# Reshaping a minibinder at the surface of RPN8/RPN11

The target is the proteasome lid subunit RPN8/RPN11 from Natronocella acetinitrilica, possibly a single domain of it, and the binder is an 84-residue minibinder with four helices.

Target sequence: MLFSYNPRMRTVTLRPELREELAGLAVAAYPHEGCGVLLGDGTGDAIAVRAVATCANRADNPRREFLLDPEDYLAAERRAEATGQQVVGIWHSHPEGTAEPSRTDLEMAWGGWSYLIAATRADCMVDLRAWRLNGAGFVEEVIES

Starting binder sequence: QKSSGDDVEELAKKIWDSMSEALRKELKELLRENRGKDPRDVKRAFVRFFEKNGLLDDPKSDRFKKRAFQLMQYFKKMIKKALQ

Backbone model:
């Protein structure tokens, strides 16, 4: 199996248990967008997710957008600090959609974080992809177990 | 009930409504210039902007600094609505 790796591609380590946990959280929010934070380690070209946390979605239209609850975000940040970790990214879901970022996702994004997007249906997650802001747009990251 | 999220949204609206149009443009430019940067660096720039312009009652408190990210998210949302 020979692939041409781009050395600039970023990786997100997400153990199978955390992938299954994220899928369950995302599906539980259906038909709303689920959302939350990713806690872990790393910067630059690689991050490792150590925990997934859910935030209540405070968006006005939670079927089509997300806005992380401020107190849930703060609690997750404190949890990371208590364990020597940091917020390394954000996750959210697209009910009946794709695991690709929308224009709104791009406009609201911050550099330095990974954005995991789960495509959900009523009873399952059908896709999960990772993205990072690079200049004016998102570039896809590689999720590794 | 969901008071903490409502409190931040109301604070953001209060601040936004108090800004001159010129100051809103400065905030928009600040957020645009820092779009691709680490959120912690952007948070520091945002706090300095608020301090410089006297936009919060207690901008130096740890609680304000912790809320800065959420305030930025609401301001980005408000700027997006204003462009529509």
């Amino acid at each position: 199996m020979l692939f041409s790796y781009n050395p600039r591609m970023r990786t997100v380590t997400l153990r199978p248990e955390l992938r299954e946990e994220l899928a369950g959280l995302a599906v539980a929010a259906y038909p709303h967008e689920g959302c939350g934070v990713l806690l872990g380690d790393g910067t630059g070209d690689a991050i490792a997710v150590r925990a997934v946390a859910t935030c209540a979605n405070r968006a006005d239209n939670p079927r089509r957008e997300f806005l992380l609850d401020p107190e849930d975000y703060l609690a997750a940040e404190r949890r990371a600090e208590a364990t020597g970790q940091q917020v390394v990214g954000i996750w959210h879901s697209h009910p009946e959609g794709t695991a690709e970022p929308s224009r709104t996702d791009l406009e609201m994004a911050w550099g330095g974080w990974s954005y995991l997007i789960a495509a959900t249906r009523a009873d399952c997650m059908v896709d999960l992809r990772a993205w990072r802001l690079n200049g004016a747009g998102f570039v896809e990251e590689v999720i590794e177990s | 009930q969901k008071s903490s999220g409502d409190d931040v949204e109301e604070l953001a609206k209060k601040i936004w409504d108090s800004m001159s149009e010129a100051l809103r443009k400065e905030l928009k430019e600040l957020l645009r210039e820092n779009r691709g940067k680490d959120p912690r660096d952007v948070k520091r720039a945002f706090v300095r902007f608020f301090e410089k312009n006297g936009l919060l009652d207690d901008p130096k408190s740890d609680r304000f600094k912790k809320r800065a990210f959420q305030l930025m998210q609401y301001f980005k949302k408000m700027i997006k609505k204003a462009l529509q």

Every structure and binding effect described here comes from computation, with no experimental measurement behind it.

The site has two main parts. One runs from target Thr104 to Trp113, where a helix gives way to a loop that offers two tryptophans and accessible backbone groups. The other includes target Leu67, Pro70 and Tyr73, a largely nonpolar patch with charged neighbours such as Arg58 and Asp60. Binder helix 4 spans both parts, while helices 2 and 3 meet the first.

Each step mutates the running best, initially the starting binder, and is judged against it. Mutations carry forward only when they bring a predicted improvement.

## Step 1: p.Gln70Met

Binder Gln70, in helix 4, rests against target Pro70 and hydrogen-bonds to its backbone. Replacing it with methionine is predicted to improve binding, and this design becomes the running best.

Met70 gives up the hydrogen bond but lies against target Leu68, Pro70 and Tyr73. A flexible, nonpolar side chain probably suits this patch better than an amide does. Elsewhere, binder Arg35 loses its packing against target Leu106 and its backbone bond to Gly111.

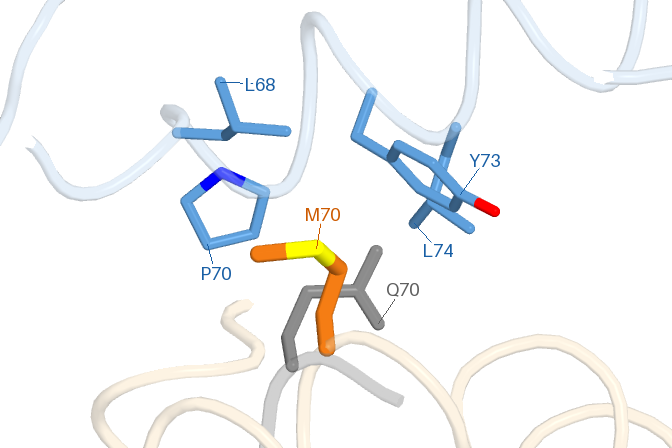
The p.Gln70Met mutation, with the old side chain in gray, the new one in orange, and target Leu68, Pro70, Tyr73 and Leu74 in blue. Throughout, dashed lines are the polar contacts of just the one model drawn; only those that persist from model to model count as bonds in the text.

## Step 2: p.Arg35Gln

Binder Arg35, in helix 2, now hydrogen-bonds to the backbone of target Leu106 and Gly135 and leans on Leu133. Glutamine here is predicted to improve binding, so it joins Met70 in the running best.

Gln35 bonds to the backbone of target Leu106, Glu107 and Ala109, keeps the Leu133 contact and restores the main-chain bond to Gly111. Binder Gln73 also gains a bond to the backbone of target Met108. The likely advantage is fit: a compact polar tip may sit among the backbone groups at the end of the target helix more easily than arginine's broad guanidinium.

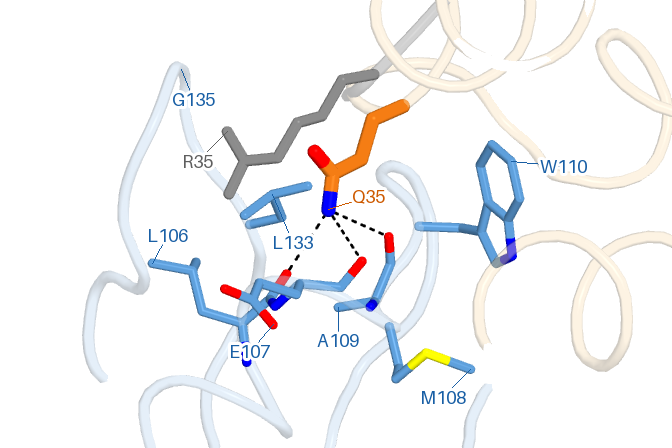
The p.Arg35Gln mutation beside target Leu106 through Trp110, Leu133 and Gly135.

## Step 3: p.Leu71Ile

Binder Leu71 belongs to helix 4 and makes no lasting contact with the target. Its isomer isoleucine is predicted to impair binding, and leucine stays.

Ile71 is also out of contact, and binder Lys77 even gains packing against target Leu67, so the contacts do not explain the loss. Isoleucine branches close to the backbone and may fit this helix less comfortably.

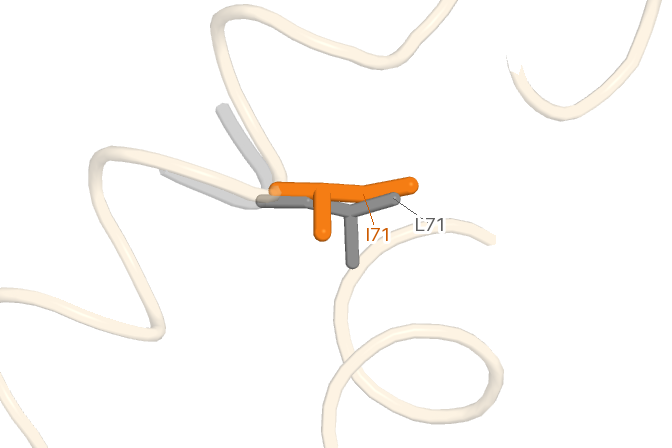
The p.Leu71Ile mutation, with no target residue near enough to draw.

## Step 4: p.Val42Ala/p.Lys80Met/p.Gln84Arg

Binder Val42, in helix 3, touches target Trp110. Binder Lys80, in helix 4, hydrogen-bonds to target Thr104 and forms a salt bridge with Glu107, while the binder's terminal Gln84 has no steady partner. Together the mutations are predicted to improve binding, and all three are carried forward.

Ala42 still meets target Trp110, Met80 lies along target Thr104, Glu107 and Met108, and Arg84 stays free. Binder Lys77 gains a salt bridge to target Glu65 and packing against Leu67. Nonpolar contact through Met80 is a plausible contributor, but the effect cannot be assigned to any one mutation.

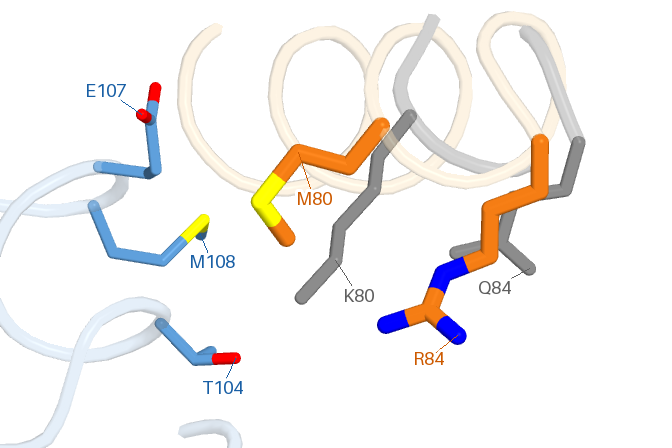
The p.Lys80Met/p.Gln84Arg mutations, shown with target Thr104, Glu107 and Met108.

## Step 5: p.Val8Met/p.Asn34Gln/p.Met70Trp

Binder Val8, in helix 1, touches target Pro70, and binder Asn34, in helix 2, grazes target Trp110. Binder Met70 covers target Leu68, Pro70 and Tyr73. This combination is predicted to impair binding and is dropped.

Met8 and Gln34 keep their predecessors' contacts. Trp70 stays on target Pro70 and bonds to the Leu68 backbone, but no longer packs against Leu68 or Tyr73. Bonds to the backbone of target Met108 and Gly111 also disappear. The bulky indole may shift the binder, although the other mutations could share the blame.

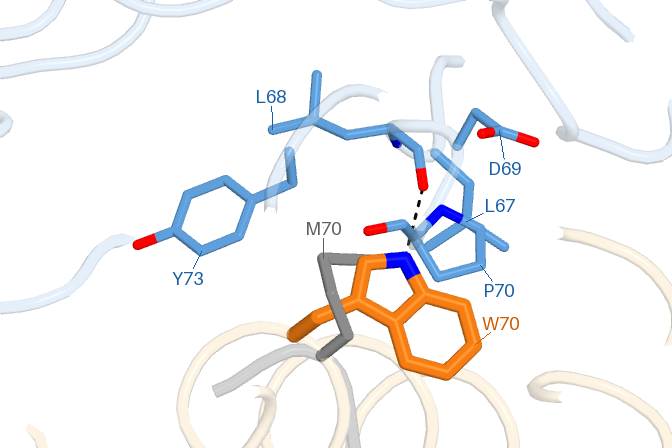
The p.Met70Trp mutation beside target Leu67, Leu68, Asp69, Pro70 and Tyr73.

## Step 6: p.Arg24Lys

Binder Arg24, in helix 2, has no persistent target contact. With lysine in its place, predicted binding is about the same, and the running best stands.

Lys24 finds no partner either. Exchanging one positive side chain for another outside the interface probably changes little for the target.

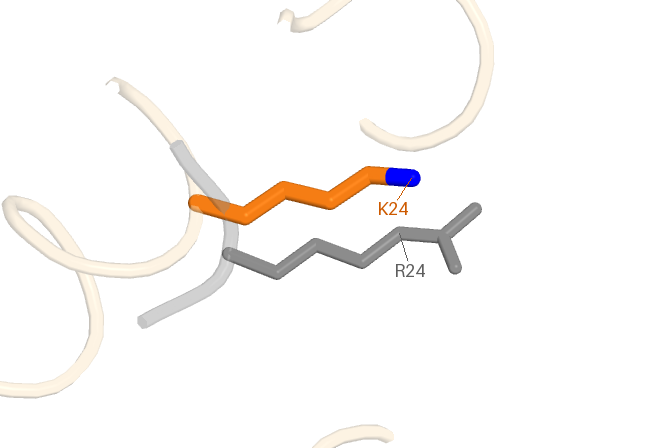
The p.Arg24Lys mutation, with no target residue within drawing range.

## Step 7: p.Gln35Lys/p.Gly36Asn/p.Asp38Asn

Binder Gln35 bonds to the target backbone at Leu106, Glu107, Ala109 and Gly111 and touches Leu133. In the binder loop that follows, Gly36 and Asp38 only brush target Gly111. The set is predicted to leave binding essentially unchanged and is not kept.

Lys35 reproduces glutamine's contacts, suggesting that a slender hydrogen-bond donor can serve here whether charged or neutral. Asn36 adds packing and a backbone bond at target Gly135, with no evident net benefit, and Asn38 remains peripheral.

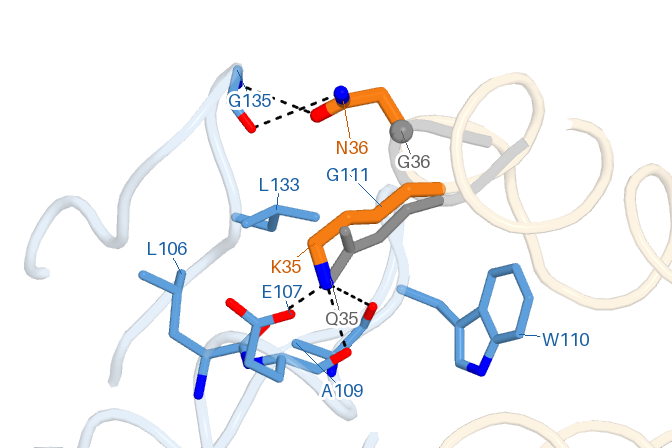
The p.Gln35Lys/p.Gly36Asn mutations among target Leu106, Glu107, Ala109, Trp110, Gly111, Leu133 and Gly135.

## Step 8: p.Met78Phe

Although it lies in helix 4, binder Met78 does not steadily engage the target. Phenylalanine makes no appreciable difference to predicted binding, so methionine remains.

The ring gains no target contact. This position seems to accept either hydrophobic side chain without disturbing the interface.

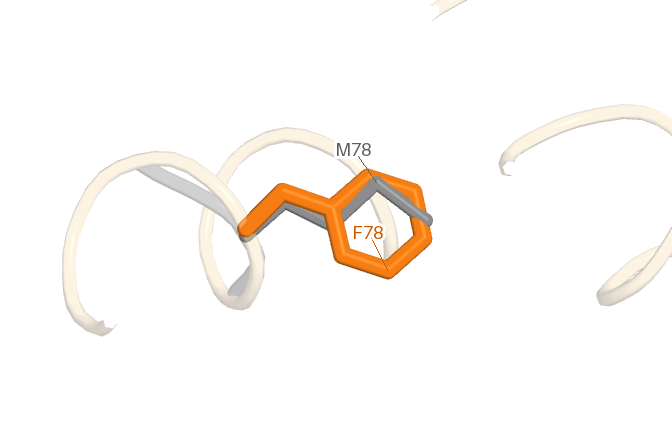
The p.Met78Phe mutation, with no target residue close enough to appear.

## Step 9: p.Ala45Ile

Binder Ala45 sits in helix 3 without a regular target partner. Binding is predicted to hold level with isoleucine, and the running best is unchanged.

Ile45 also stays off the target. Binder Leu31 picks up a contact with target Trp110, apparently too minor to matter.

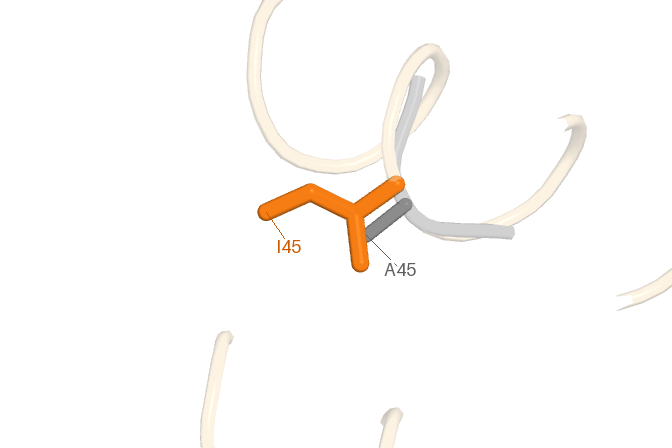
The p.Ala45Ile mutation, too far from the target for any of its residues to be drawn.

## Step 10: p.Gln35Tyr/p.Gln73Ile/p.Lys76Tyr

Binder Gln35 bonds to the target backbone between Leu106 and Gly111. From helix 4, binder Gln73 bonds to target Trp110 and the Met108 backbone, while binder Lys76 bonds to the backbone of target Glu107 and Ala109 and lies against Met108 and Trp110. Replacing all three is predicted to impair binding severely, and the design is discarded.

No reliable bound arrangement emerges, so the new contacts are unknown. Isoleucine has no side-chain donor, and a rigid tyrosine probably cannot reach the same backbone groups. Loss of this polar network is a reasonable inference, though each mutation's share is unresolved.

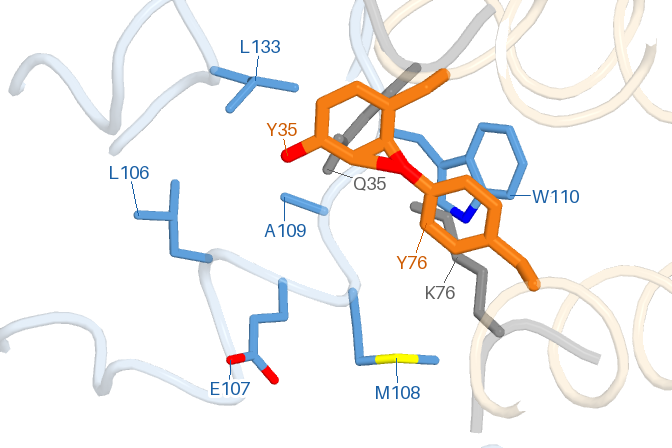
The p.Gln35Tyr/p.Lys76Tyr mutations, shown with target Leu106 through Trp110 and Leu133.

## Step 11: p.Phe69Trp

Binder Phe69, in helix 4, nestles among target Tyr73, Trp110 and Trp113. Enlarging it to tryptophan is predicted to impair binding greatly, so phenylalanine stays.

Trp69 still meets both target tryptophans but loses Tyr73. Binder Pro39 comes off target Trp110, and bonds to the backbone of target Met108 and Gly111 are lost. Because this mutation comes alone, the effect is its own: the aromatic cluster appears to have room for a phenyl ring, while an indole displaces neighbouring contacts.

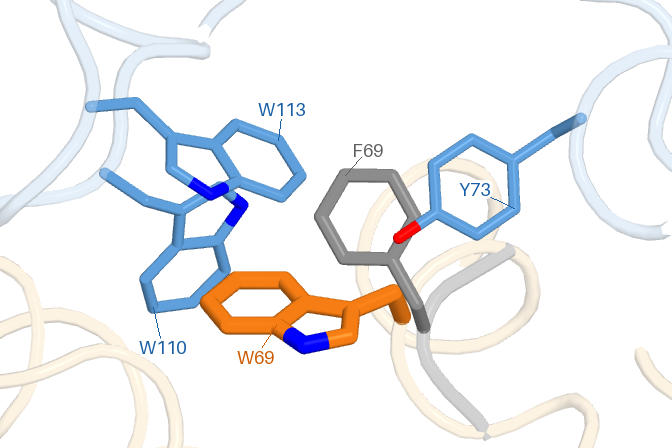
The p.Phe69Trp mutation among target Tyr73, Trp110 and Trp113.

## Step 12: p.Pro39Arg/p.Ala42Lys/p.Lys77Gln

In binder helix 3, Pro39 rests on target Trp110 and Trp113, and Ala42 also touches that Trp110. Binder Lys77, in helix 4, pairs with target Glu65 and lies against Leu67. A large loss of binding is predicted, and none of the mutations is kept.

Arg39 holds only target Trp113. Lys42 keeps target Trp110 and bonds to the Gly111 backbone, while Gln77 trades its former partners for target Met108. Binder Gln35, Lys37 and Arg40 each lose hydrogen bonding. Long, charged side chains may crowd the tryptophans, and the missing salt bridge may add to the cost.

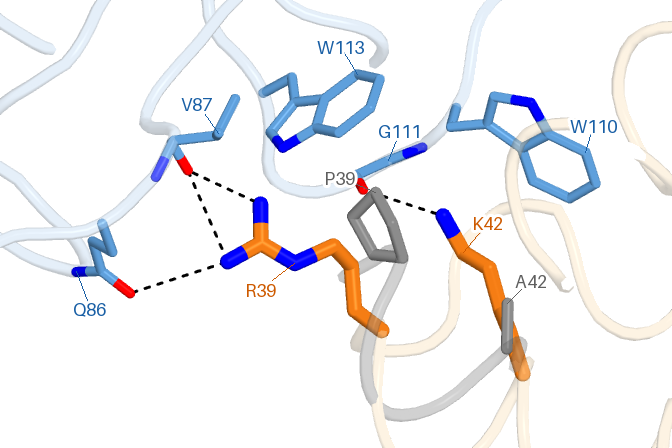
The p.Pro39Arg/p.Ala42Lys mutations near target Gln86, Val87, Trp110, Gly111 and Trp113.

## Step 13: p.Pro39Leu/p.Arg67Ile/p.Lys81Leu

Binder Pro39 contacts target Trp110 and Trp113. Along binder helix 4, Arg67 leans on target Leu74 and Lys81 forms a salt bridge with target Asp60. These replacements are predicted to impair binding, leaving the running best as it is.

Leu39 retains both tryptophans, but Ile67 scarcely reaches target Leu74 and Leu81 has no stable contact. The salt bridge from binder Lys77 to target Glu65 goes too. Weaker charge pairing is a likely cause, although a cost from replacing proline cannot be excluded.

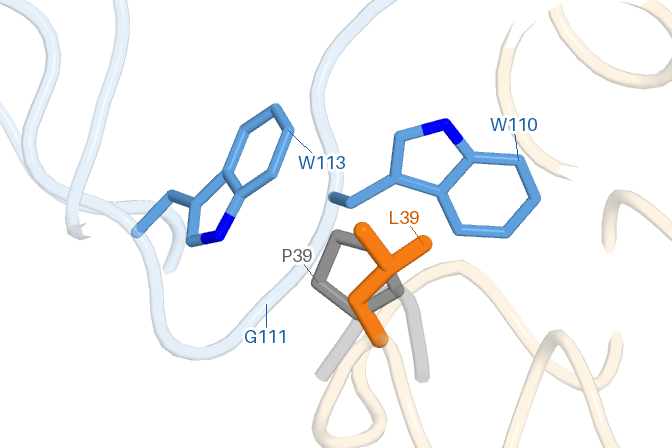
The p.Pro39Leu mutation beside target Trp110, Gly111 and Trp113.

## Step 14: p.Val8Trp/p.Gly36Tyr/p.Met80His

Binder Val8 touches target Pro70, binder Gly36 skims target Gly111, and binder Met80 spans target Thr104, Glu107 and Met108. Placing rings at all three positions is predicted to impair binding, and the variant is set aside.

Trp8 adds target Leu74 and a hydrogen bond to Glu71, and Tyr36 reaches target Leu133, Asn134 and Gly135. His80, however, keeps only target Glu107, and binder Gln73 lets go of target Met108. Gains at the rim may fail to repay the losses around that methionine.

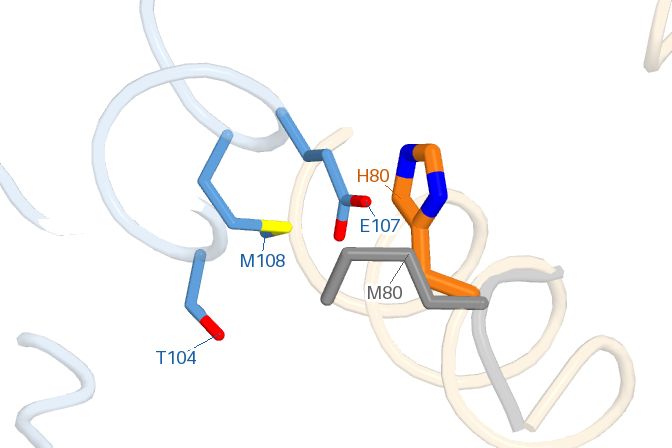
The p.Met80His mutation next to target Thr104, Glu107 and Met108.

## Step 15: p.Ala42Met/p.Lys43Gln/p.Met80Tyr

From binder helix 3, Ala42 meets target Trp110 and Lys43 lightly touches target Glu77. Binder Met80 lies along target Thr104, Glu107 and Met108. The trio is predicted to impair binding sharply and is not adopted.

Met42 still touches target Trp110, Gln43 has no steady partner, and Tyr80 contacts only target Glu107. Binder Gln35 loses its bonds to target Glu107 and Ala109, as does binder Arg40 to target Gln86. Extra bulk at binder position 42, 80 or both may hold these polar groups apart.

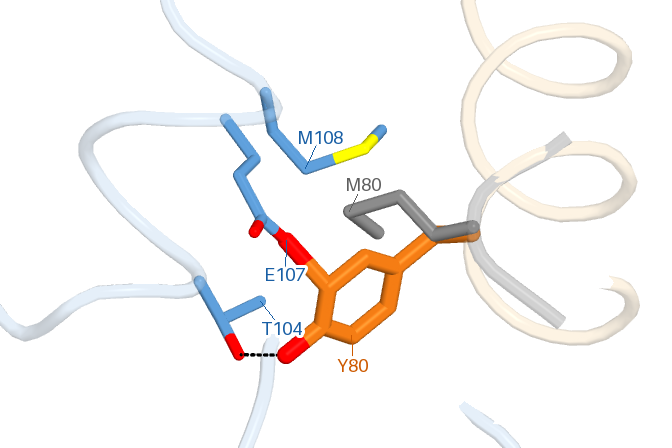
The p.Met80Tyr mutation alongside target Thr104, Glu107 and Met108.

## Step 16: p.Gln1Met

Gln1 begins the binder's opening loop and has no sustained contact with the target. Methionine is predicted to leave binding much as it is and is not carried forward.

Met1 likewise stays unengaged, presumably because this end of the chain lies outside the interface.

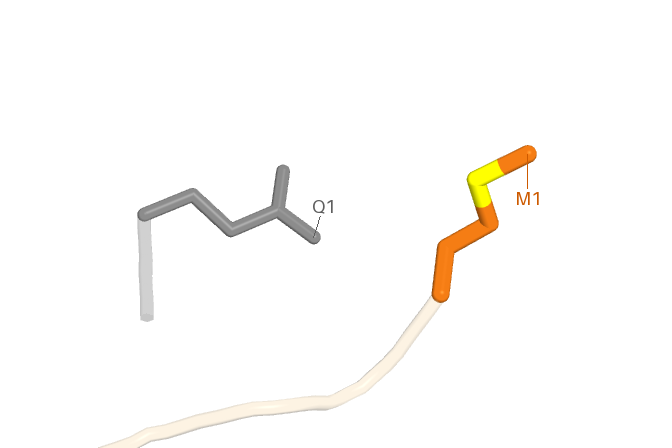
The p.Gln1Met mutation, with the old binder laid onto the new pose and no target residue near enough to draw.

## Step 17: p.Gly36Ser

Binder Gly36, in the loop after helix 2, makes only glancing contact with target Gly111. Predicted binding is about equal with serine, so glycine remains.

Ser36 makes the same faint contact, and binder Leu31 comes against target Trp110. The loop seems able to accommodate a small side chain without profiting from it.

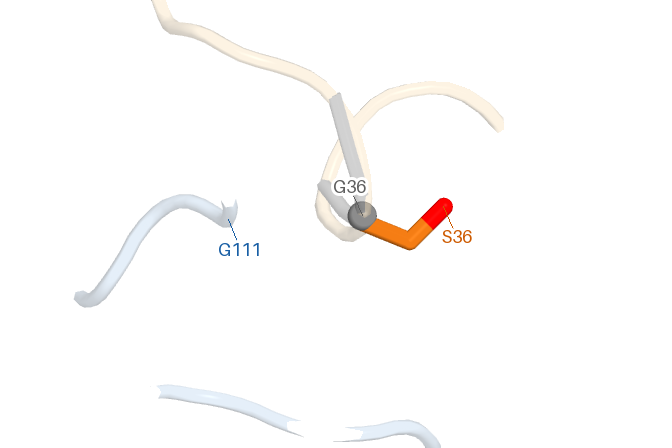
The p.Gly36Ser mutation near target Gly111.

## Step 18: p.Met70Phe

Binder Met70 sits against target Leu68, Pro70 and Tyr73. The change to phenylalanine is predicted to be roughly neutral for binding, and the running best keeps methionine.

Phe70 packs against target Leu67 and Pro70. Elsewhere, binder Asp6 and Lys66 gain contacts with target Arg58 and Leu74, respectively, while binder Tyr74 and Met80 lose theirs with target Leu67 and Met108. These exchanges may balance, and the patch appears to accept more than one nonpolar shape.

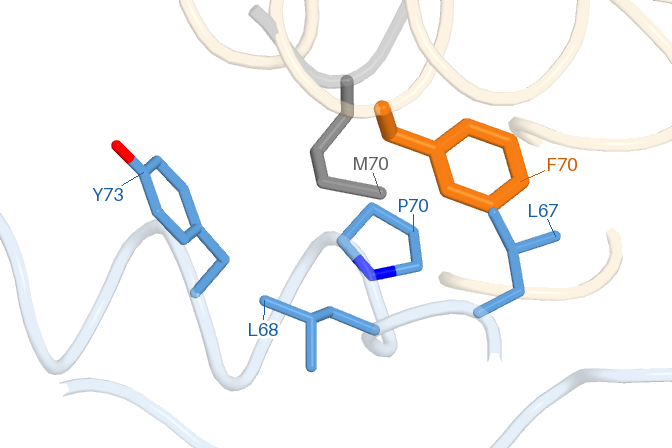
The p.Met70Phe mutation beside target Leu67, Leu68, Pro70 and Tyr73.

## The resulting design

The overall best is the design from step 4, carrying p.Arg35Gln/p.Val42Ala/p.Gln70Met/p.Lys80Met/p.Gln84Arg. Together these mutations are predicted to improve binding greatly over the start, and the interface is modelled with confidence.

Final binder sequence: QKSSGDDVEELAKKIWDSMSEALRKELKELLRENQGKDPRDAKRAFVRFFEKNGLLDDPKSDRFKKRAFMLMQYFKKMIMKALR

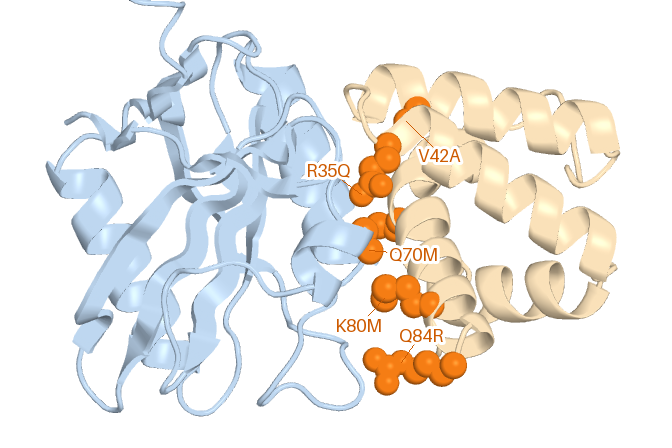
The whole final complex, with the target in pale blue, the binder in pale orange and the side chains that differ from the start as orange spheres.

## What this target wants from a binder

The predictions favor closely fitting nonpolar side chains on binder helix 4. Position 69 suits phenylalanine, set among target Tyr73, Trp110 and Trp113. Position 70 suits methionine or phenylalanine against target Pro70. Binder Pro39, Ala42 and Met72 gather around target Trp110, and binder Met80 reaches target Met108, though positions 39, 42 and 80 are varied only in combinations and 72 not at all.

They also favor flexible hydrogen-bond donors facing the target backbone from Leu106 to Gly111. Binder position 35 does better with glutamine than arginine, with lysine tolerated in one combination, and binder Gln73 and Lys76 complete the network. Binder Lys77 and Lys81 supply positive charge opposite target Glu65 and Asp60 and appear worth keeping.

The clearest things to avoid are tryptophan at binder position 69 and, at a smaller predicted cost, isoleucine at 71. Combined mutations also argue against tryptophan at 70, long side chains at 42, rings at 80, and removing Pro39, the donors or the salt bridges. The changes tried at binder positions 1, 24, 45 and 78 offer no predicted gain, nor do added contacts from position 36. Above all, the predictions favor packing that leaves the hydrogen bonds around target Trp110 intact.